Interviewer: The target is 2-amino-4-hydroxy-6-hydroxymethyldihydropteridine pyrophosphokinase from Prevotellaceae.

Target sequence: MNMESKVILQKIRIKRMTHRIIIGIGSNFQPTENVRRAGALLTRLFHDCEWSPFVTTEPVGLHSDPFLNGLLRASTTLDEAEVNRLLKDAESRLGRTPTDKRNGKVVIDLDLMAFDGQRRHERNWLFPFQAQLLKALNDKPNNIIDII

Starting minibinder: SLEEDVEEFIGDIRELMRLAKNASELYEILEEIDLMIPYLYEKYVDTSIDKEAMKRIYGKYLARLKALKEAVLERLS

The two are predicted to dock like this:
């Protein structure tokens, strides 16, 4: 088999690789209900889901209610751009609107925090609760979402 | 997108068919088509918020991939 054919085959095979992702989930409006709705949707969209606990945090830079935050680690065949588009579509499906955010109301936030071990939203990772959630995810992940 | 992935894949397979010199290489191409079919279902249908709408779109591209597979098989005959 010649070099040109090997390059084409390698391109095809690399494209079928599975990726590991970490998604940040947050809500400050009916947060138990909206996180539960988000969790159900995300479990349908991704494979091998592993959940951190969810914790209540105080908002920074917003005059709003406290947030319920957690992490999902999962597998996907989607590339990074496709994951970001899917998460924006999921937020809209779950009822997020730009008007609500300007008023300090966050029905749901779904952010791609890591893709194949590469961190995204580096400023967000600086919050102490993120380190706590990541440690919990690494030490004792849950296979199902459980909000206390 | 599904359209972009399928069009790229069909183009790649047609180029591999043009370069192929023996049946062993054509069988390798058949294997790639067989692997791509379930991969695209997993990538686009399983990850879809509206799975039924995406299944219909996937079905159109599945027909094209099956036709591509038949073209490879015909060359082996």
């Amino acid at each position: 088999m010649n070099m040109e054919s090997k390059v084409i085959l390698q391109k095809i095979r690399i494209k079928r690789m599975t990726h590991r992702i970490i998604i940040g989930i947050g809500s400050n409006f009916q947060p138990t209900e909206n996180v539960r709705r988000a969790g159900a949707l995300l479990t349908r969209l991704f494979h091998d889901c592993e959940w951190s606990p969810f914790v209540t945090t105080e908002p920074v830079g917003l005059h709003s209610d406290p947030f319920l935050n957690g992490l999902l680690r999962a597998s996907t065949t989607l590339d990074e751009a496709e994951v970001n588009r899917l998460l924006k579509d999921a937020e809209s499906r779950l009822g997020r609107t730009p008007t609500d955010k300007r008023n300090g109301k966050v029905v749901i936030d779904l952010d791609l925090m890591a893709f194949d071990g590469q961190r995204r939203h580096e400023r967000n990772w600086l919050f102490p609760f993120q380190a706590q959630l990541l440690k919990a995810l690494n030490d004792k992940p849950n296979n199902i979402i459980d909000i206390i | 997108s599904l359209e972009e992935d399928v069009e790229e894949f069909i183009g790649d397979i047609r180029e591999l068919m043009r370069l192929a010199k023996n049946a062993s290489e054509l069988y390798e191409i058949l294997e790639e088509i067989d692997l791509m079919i379930p991969y695209l279902y997993e990538k686009y249908v399983d990850t879809s918020i509206d799975k039924e709408a995406m299944k219909r779109i996937y079905g159109k591209y599945l027909a094209r991939l099956k036709a591509l597979k038949e073209a490879v098989l015909e060359r082996l005959s």

Designer: All structures and binding effects here are computed predictions, not experimental measurements.

Interviewer: What happens with Glu8Tyr/Glu32Tyr/Thr47Asp in the binder?

Designer: Glu8 forms salt bridges with target Lys11 and Lys15. Glu32 pairs with target Arg13 and Arg16 and touches Leu9, while Thr47 rests on target Leu78. Predicted affinity falls sharply, and no reliable binding arrangement emerges. Removing two acids from a positively charged surface is a likely cause, though the mutations aren't tested separately.

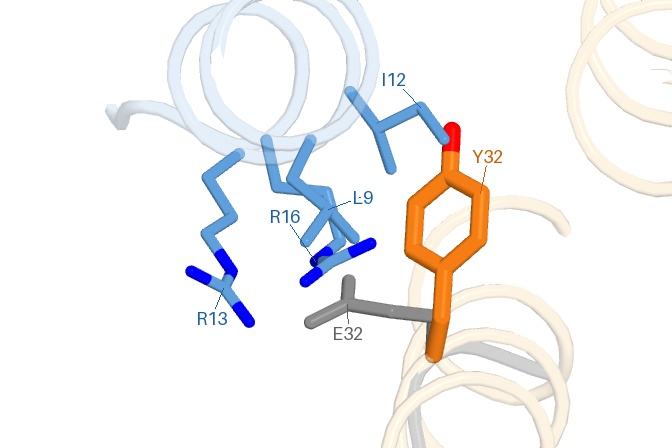
Glu32Tyr overlaid on the earlier pose near target Leu9, Ile12, Arg13 and Arg16, with the old side chain gray, the new one orange and target residues blue. In every panel, a dashed line is a polar contact in that particular model; some don't hold up in repeat predictions, and the text doesn't count them.

Interviewer: And Glu42Ser/Ser48Trp?

Designer: Glu42 hydrogen-bonds to target His47 and touches Thr77, while Ser48 grazes target Leu45. Predicted affinity is essentially unchanged, so the starting design remains the current lead. The binder shifts, Ser42 bonds to the backbone of target Asp116, and Trp48 finds little to hold. New contacts may offset those lost around target Thr77 and Leu78.

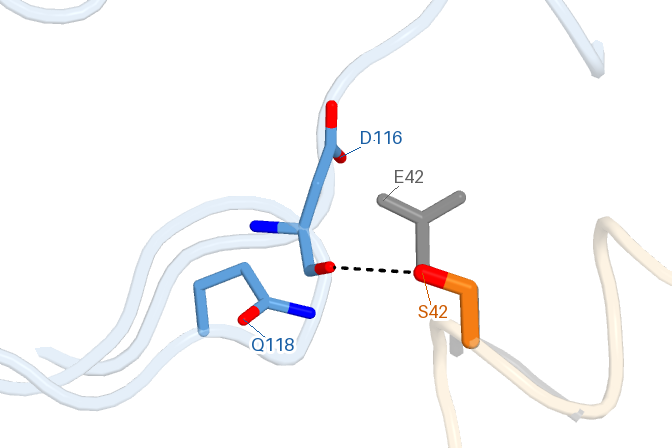
Glu42Ser near target Asp116 and Gln118, with the old binder overlaid on the new pose.

Interviewer: What about Glu25Asp?

Designer: Glu25, in the second helix, lies against target Met1. Predicted affinity holds steady, and the mutation isn't kept. The shorter aspartate only brushes that methionine, but binder Glu28 picks up the contact, perhaps compensating.

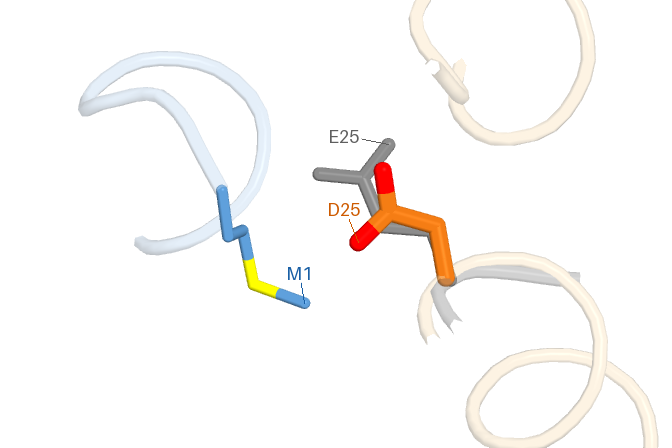
Glu25Asp beside target Met1.

Interviewer: How does Asp5Arg/Asp46Arg/Ile57Glu fare?

Designer: Asp5, in the first helix, pairs with target Lys15 but sits near the like-charged Glu82. Asp46, ending the second helix, skims target Arg44 and Leu45. Ile57, in the third, has no lasting target contact. The design outperforms the start in silico and becomes the current lead. Arg46 hydrogen-bonds to the backbone of target Arg44 and Phe46 and lies against His47, while binder Ser48 gains a backbone bond to that same Arg44. Arg5 rests on target Lys15, and Glu57 stays clear. Arginine's reach and hydrogen-bond donors at 46 plausibly help, but the credit belongs to the trio.

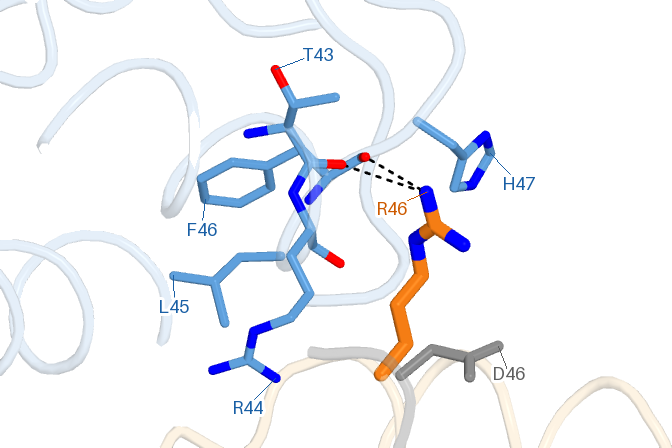
Asp46Arg beside target Thr43, Arg44, Leu45, Phe46 and His47.

Interviewer: What does Arg5Lys/Glu8Asp do?

Designer: Arg5 touches target Lys15, and Glu8 bridges target Lys11 and Lys15. Predicted affinity decreases. Lys5 makes no consistent contact, and Asp8 pairs with Lys15 alone. Both charges are preserved, so reach may matter: aspartate could be too short to serve both lysines.

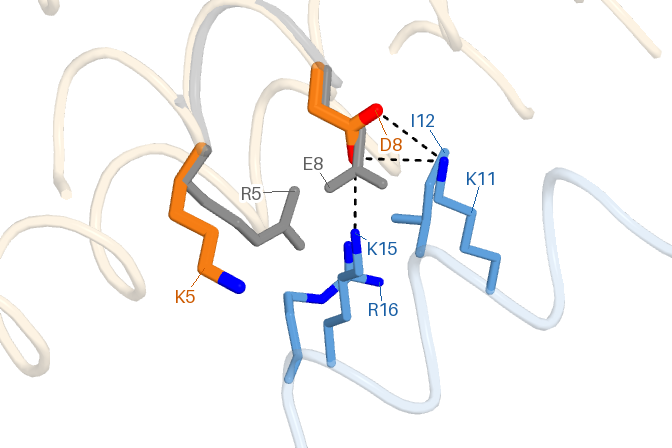
Glu8Asp and Arg5Lys near target Lys11, Ile12, Lys15 and Arg16.

Interviewer: And Tyr39Glu/Ile49Asp?

Designer: Tyr39 hydrogen-bonds to the backbone of target Lys15 and packs against Arg16 and Thr77. Ile49, in a loop, nestles against target Leu86, Ala90 and Arg93, with a backbone bond to Arg44. This pair underperforms the current lead in silico. Glu39 retains only the Arg16 contact, and Asp49 disengages. Even with arginines nearby, acids seem poor substitutes for ring and hydrocarbon packing.

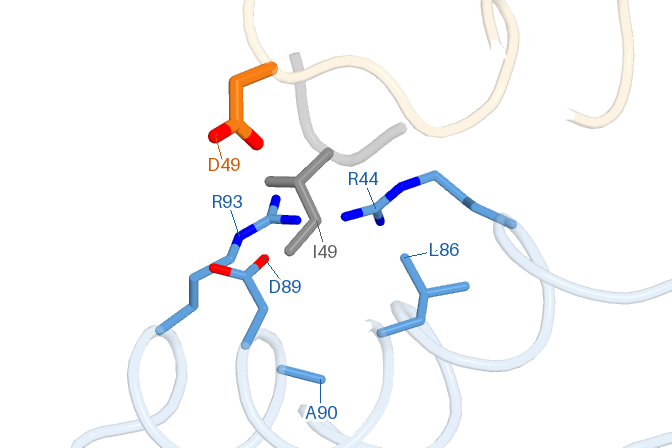
Ile49Asp near target Arg44, Leu86, Asp89, Ala90 and Arg93.

Interviewer: What about Arg46Ile alone?

Designer: Arg46 bonds to the backbone of target Arg44 and Phe46 and leans on His47. Predicted affinity falls. Isoleucine merely grazes target Arg44 and Leu45, and binder Ser48 loses its backbone bond. Like the original aspartate, isoleucine cannot donate side-chain hydrogen bonds, which supports a real role for arginine here.

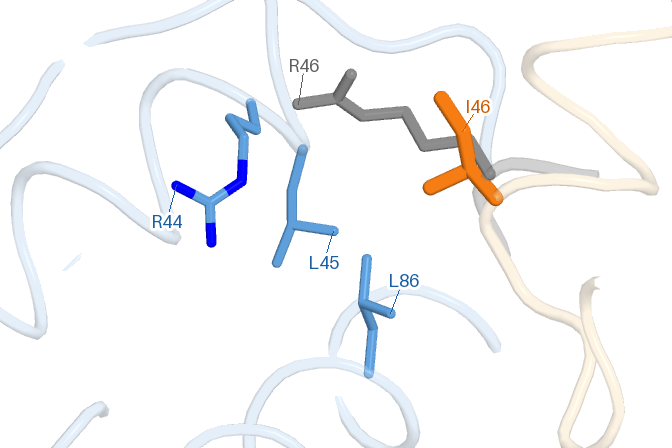
Arg46Ile near target Arg44, Leu45 and Leu86, with the old binder overlaid on the new pose.

Interviewer: How does Met36Asp/Lys43His turn out?

Designer: Both sit in the second helix. Met36 lies against target Arg16. Lys43 pairs with target Glu82, touches Thr77 and bonds to its backbone. Predicted affinity rises, making this the current lead. Asp36 forms a salt bridge with target Arg16. His43 keeps the backbone bond, hydrogen-bonds to the side chains of target Thr77 and Glu82, and packs against Thr77 and Leu78. Binder Tyr39 also settles against target Lys15. Better charge pairing, a ring that both packs and bonds, or the two together could explain the gain.

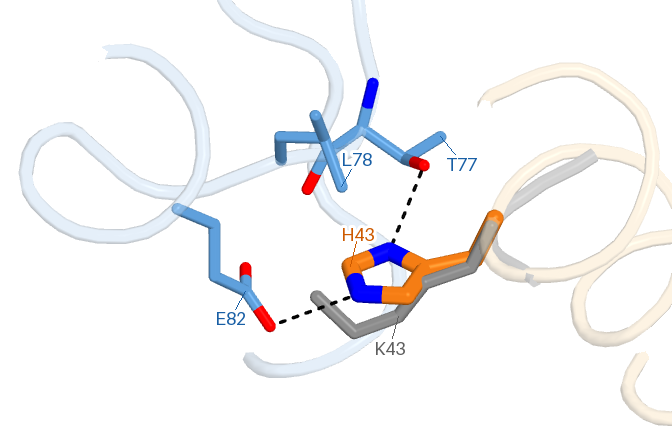
Lys43His beside target Thr77, Leu78 and Glu82.

Interviewer: What happens with Leu16Gln?

Designer: Leu16, in the first helix, fits against target Ser5, Ile8 and Leu9. Predicted affinity decreases steeply, leaving no dependable bound structure. This single mutation suggests that the largely greasy patch needs a hydrophobic partner, since burying a polar amide there would be costly.

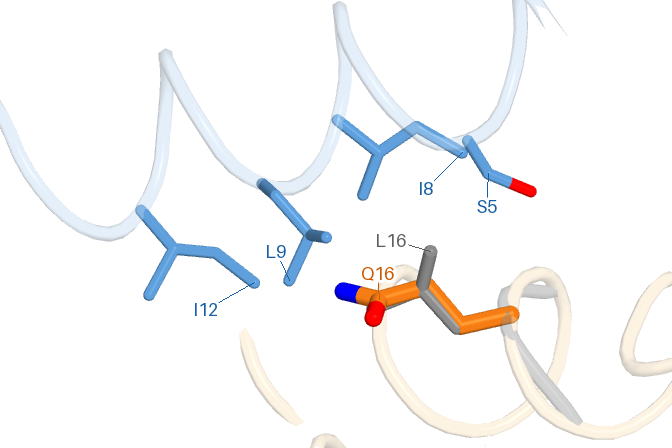
Leu16Gln overlaid on the earlier pose near target Ser5, Ile8, Leu9 and Ile12.

Interviewer: And Thr47Val?

Designer: Thr47, in the loop after the second helix, touches target Leu78. Predicted affinity stays level, and threonine is retained. The similarly sized valine meets target Leu86 instead, while binder Ile49 loses that leucine and target Ala90. It looks like an even trade.

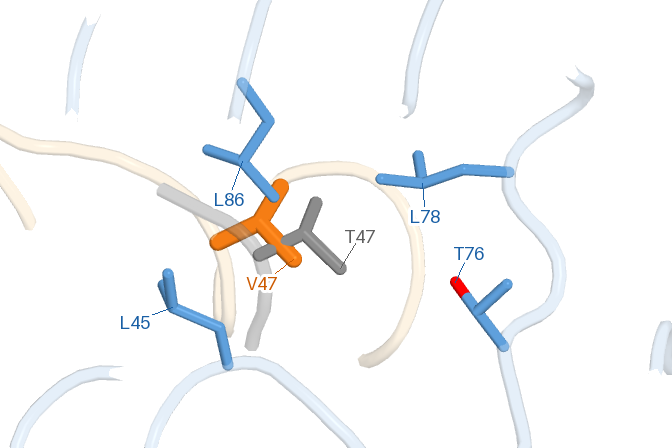
Thr47Val near target Leu45, Thr76, Leu78 and Leu86.

Interviewer: What about Arg5Trp/Thr47Tyr?

Designer: Arg5 now only skims target Lys15 and Arg16, and Thr47 sits on target Leu78. In silico, the design underperforms by a wide margin. Trp5 contacts target Lys15 and Tyr47 reaches target Gln118, but the binder shifts, and its Tyr39 and His43 lose interactions with target Thr77. Either bulky ring might be displacing it.

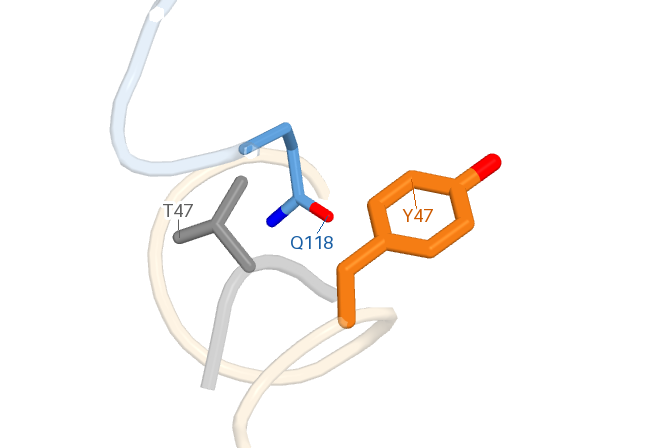
Thr47Tyr beside target Gln118, with the old binder overlaid on the new pose.

Interviewer: How about Leu19Ser/Leu35Thr?

Designer: Leu19 packs against target Glu4, and Leu35 against target Arg16. Predicted affinity decreases. Ser19 scarcely reaches target Asn2 and Ser5. Thr35 still meets the arginine, but binder Tyr39 loses its packing on target Lys15. The smaller side chains probably cover less of the target.

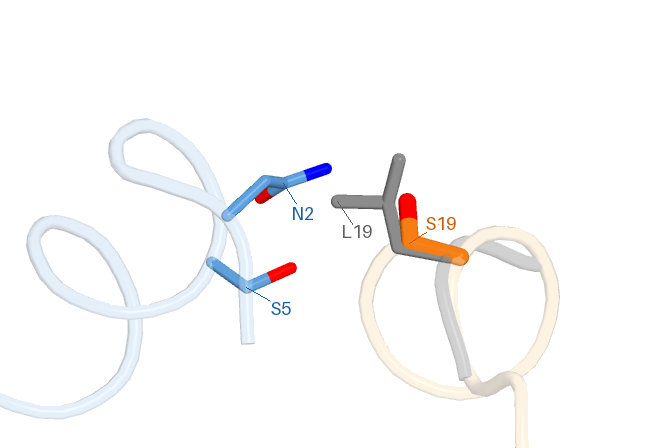
Leu19Ser near target Asn2 and Ser5, with the old binder overlaid on the new pose.

Interviewer: And Leu35Lys?

Designer: Leu35 lies along target Arg16 from the second helix. Predicted affinity increases, and this becomes the current lead. Lysine packs against the same arginine, and nothing else changes, so the contacts don't explain the gain. Its flexible hydrocarbon stem may preserve packing while its charge points toward water.

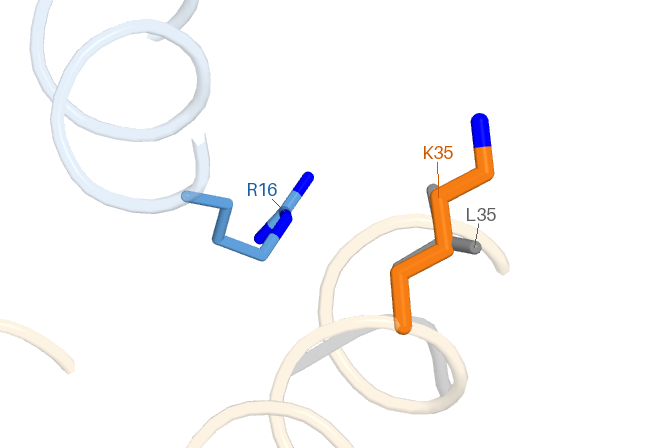
Leu35Lys beside target Arg16.

Interviewer: What comes of Glu28Leu/Lys35Tyr/Thr47Trp?

Designer: Glu28 forms a salt bridge with target Arg13, Lys35 touches target Arg16, and Thr47 touches target Leu78. There is a large fall in predicted affinity. Leu28 only brushes target Met1, Tyr35 stays on Arg16, and Trp47 lies against target Arg44 and Leu45. Binder His43 loses its bond to target Glu82, and binder Arg46 its bond to the target Arg44 backbone. The missing salt bridge and crowding near the loop are both plausible causes.

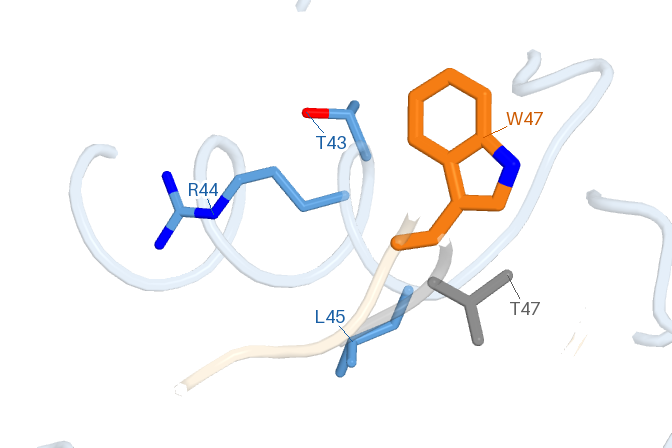
Thr47Trp near target Thr43, Arg44 and Leu45, with the old binder overlaid on the new pose.

Interviewer: What does Lys51Leu do?

Designer: Lys51, in the third helix, has only glancing contact with target Arg44. Predicted affinity is about the same, so lysine stays. Leucine is just as peripheral, and an extra backbone bond from binder Arg46 to target Arg44 brings no evident benefit.

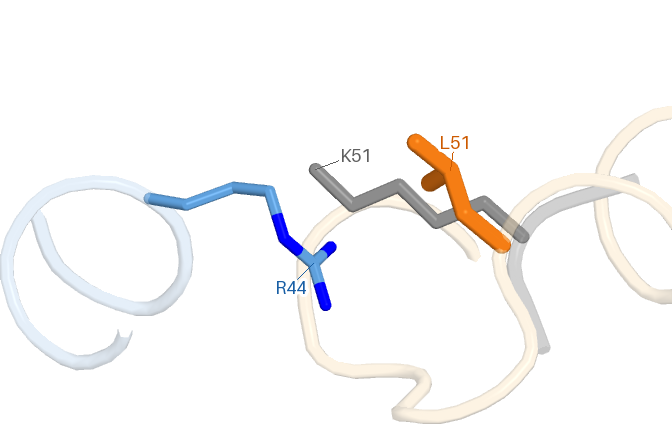
Lys51Leu near target Arg44.

Interviewer: And Glu32Asp/Asp36Trp/Arg46Phe?

Designer: Glu32 pairs with target Arg13 and Arg16 and touches Leu9, and Asp36 also pairs with Arg16. Arg46 bonds to the backbone of target Thr43, Arg44 and Phe46. The design underperforms severely in silico, with no trustworthy pose. Shortening one acid, removing another and losing arginine's donors probably weakens two regions at once.

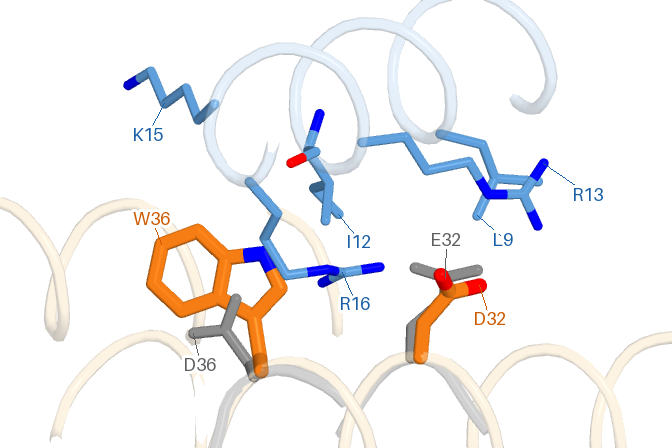
Glu32Asp and Asp36Trp overlaid on the earlier pose near target Leu9, Ile12, Arg13, Lys15 and Arg16.

Interviewer: What about Phe9Gln/Glu25Val/Tyr39Asn?

Designer: Phe9 rests on target Ile12, and Glu25 on target Met1. Tyr39 packs against target Lys15, Arg16 and Thr77 and bonds to the Lys15 backbone. Predicted affinity falls drastically, and no convincing complex is modelled. Replacing two aromatic rings with smaller amides likely strips away packing, though no mutation can be blamed individually.

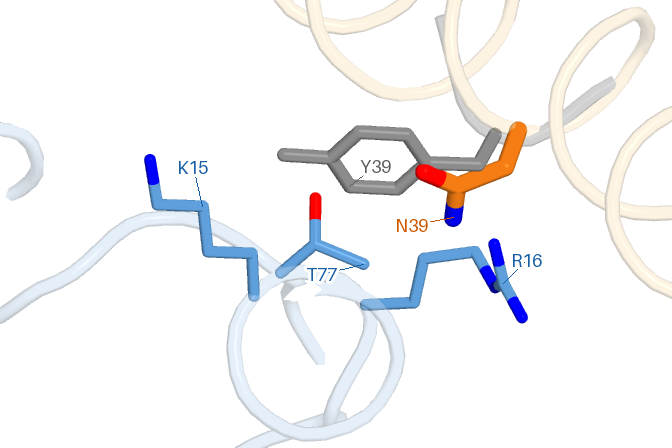
Tyr39Asn overlaid on the earlier pose near target Lys15, Arg16 and Thr77.

Interviewer: Which design is best overall?

Designer: The one carrying Asp5Arg/Leu35Lys/Met36Asp/Lys43His/Asp46Arg/Ile57Glu. Its predicted affinity is far above the starting design's, and its interface is modelled with confidence.

Final sequence: SLEERVEEFIGDIRELMRLAKNASELYEILEEIDKDIPYLYEHYVRTSIDKEAMKREYGKYLARLKALKEAVLERLS

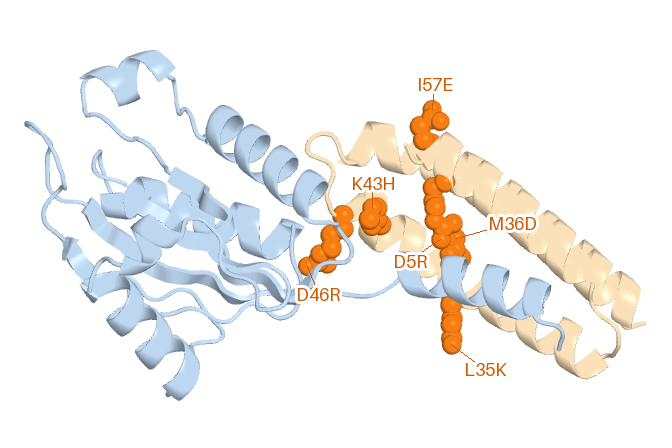
The whole final complex, with the target pale blue, the binder pale orange and side chains that differ from the start as orange spheres.

Interviewer: So what does this target want from a binder?

Designer: The predictions favor hydrophobic packing flanked by acids. Binder Phe9, Leu16 and Leu19 cover the target helix from Glu4 to Ile12, while binder Ile49 meets target Leu86 and Arg93. Binder Glu8 and Asp12 answer target Lys11, with Glu8 also reaching Lys15. Binder Glu28 and Glu32 pair with target Arg13, and Glu32 and Asp36 with Arg16, where binder Lys35 also packs.

They also favor side chains that both pack and hydrogen-bond: binder Tyr39 at the target Lys15 backbone, His43 at target Thr77 and Glu82, and Arg46 along the backbone of target Thr43, Arg44 and Phe46. Binder positions 25, 42, 48 and 51 tolerate the replacements tried.

The clearest things to avoid are a polar residue at binder position 16 and giving up arginine at 46, since single mutations test both. Evidence from combined mutations also argues against shortening or removing the acids at 8, 28 and 32, losing the rings at 9 and 39, putting an acid at 49, or placing a large aromatic at 47.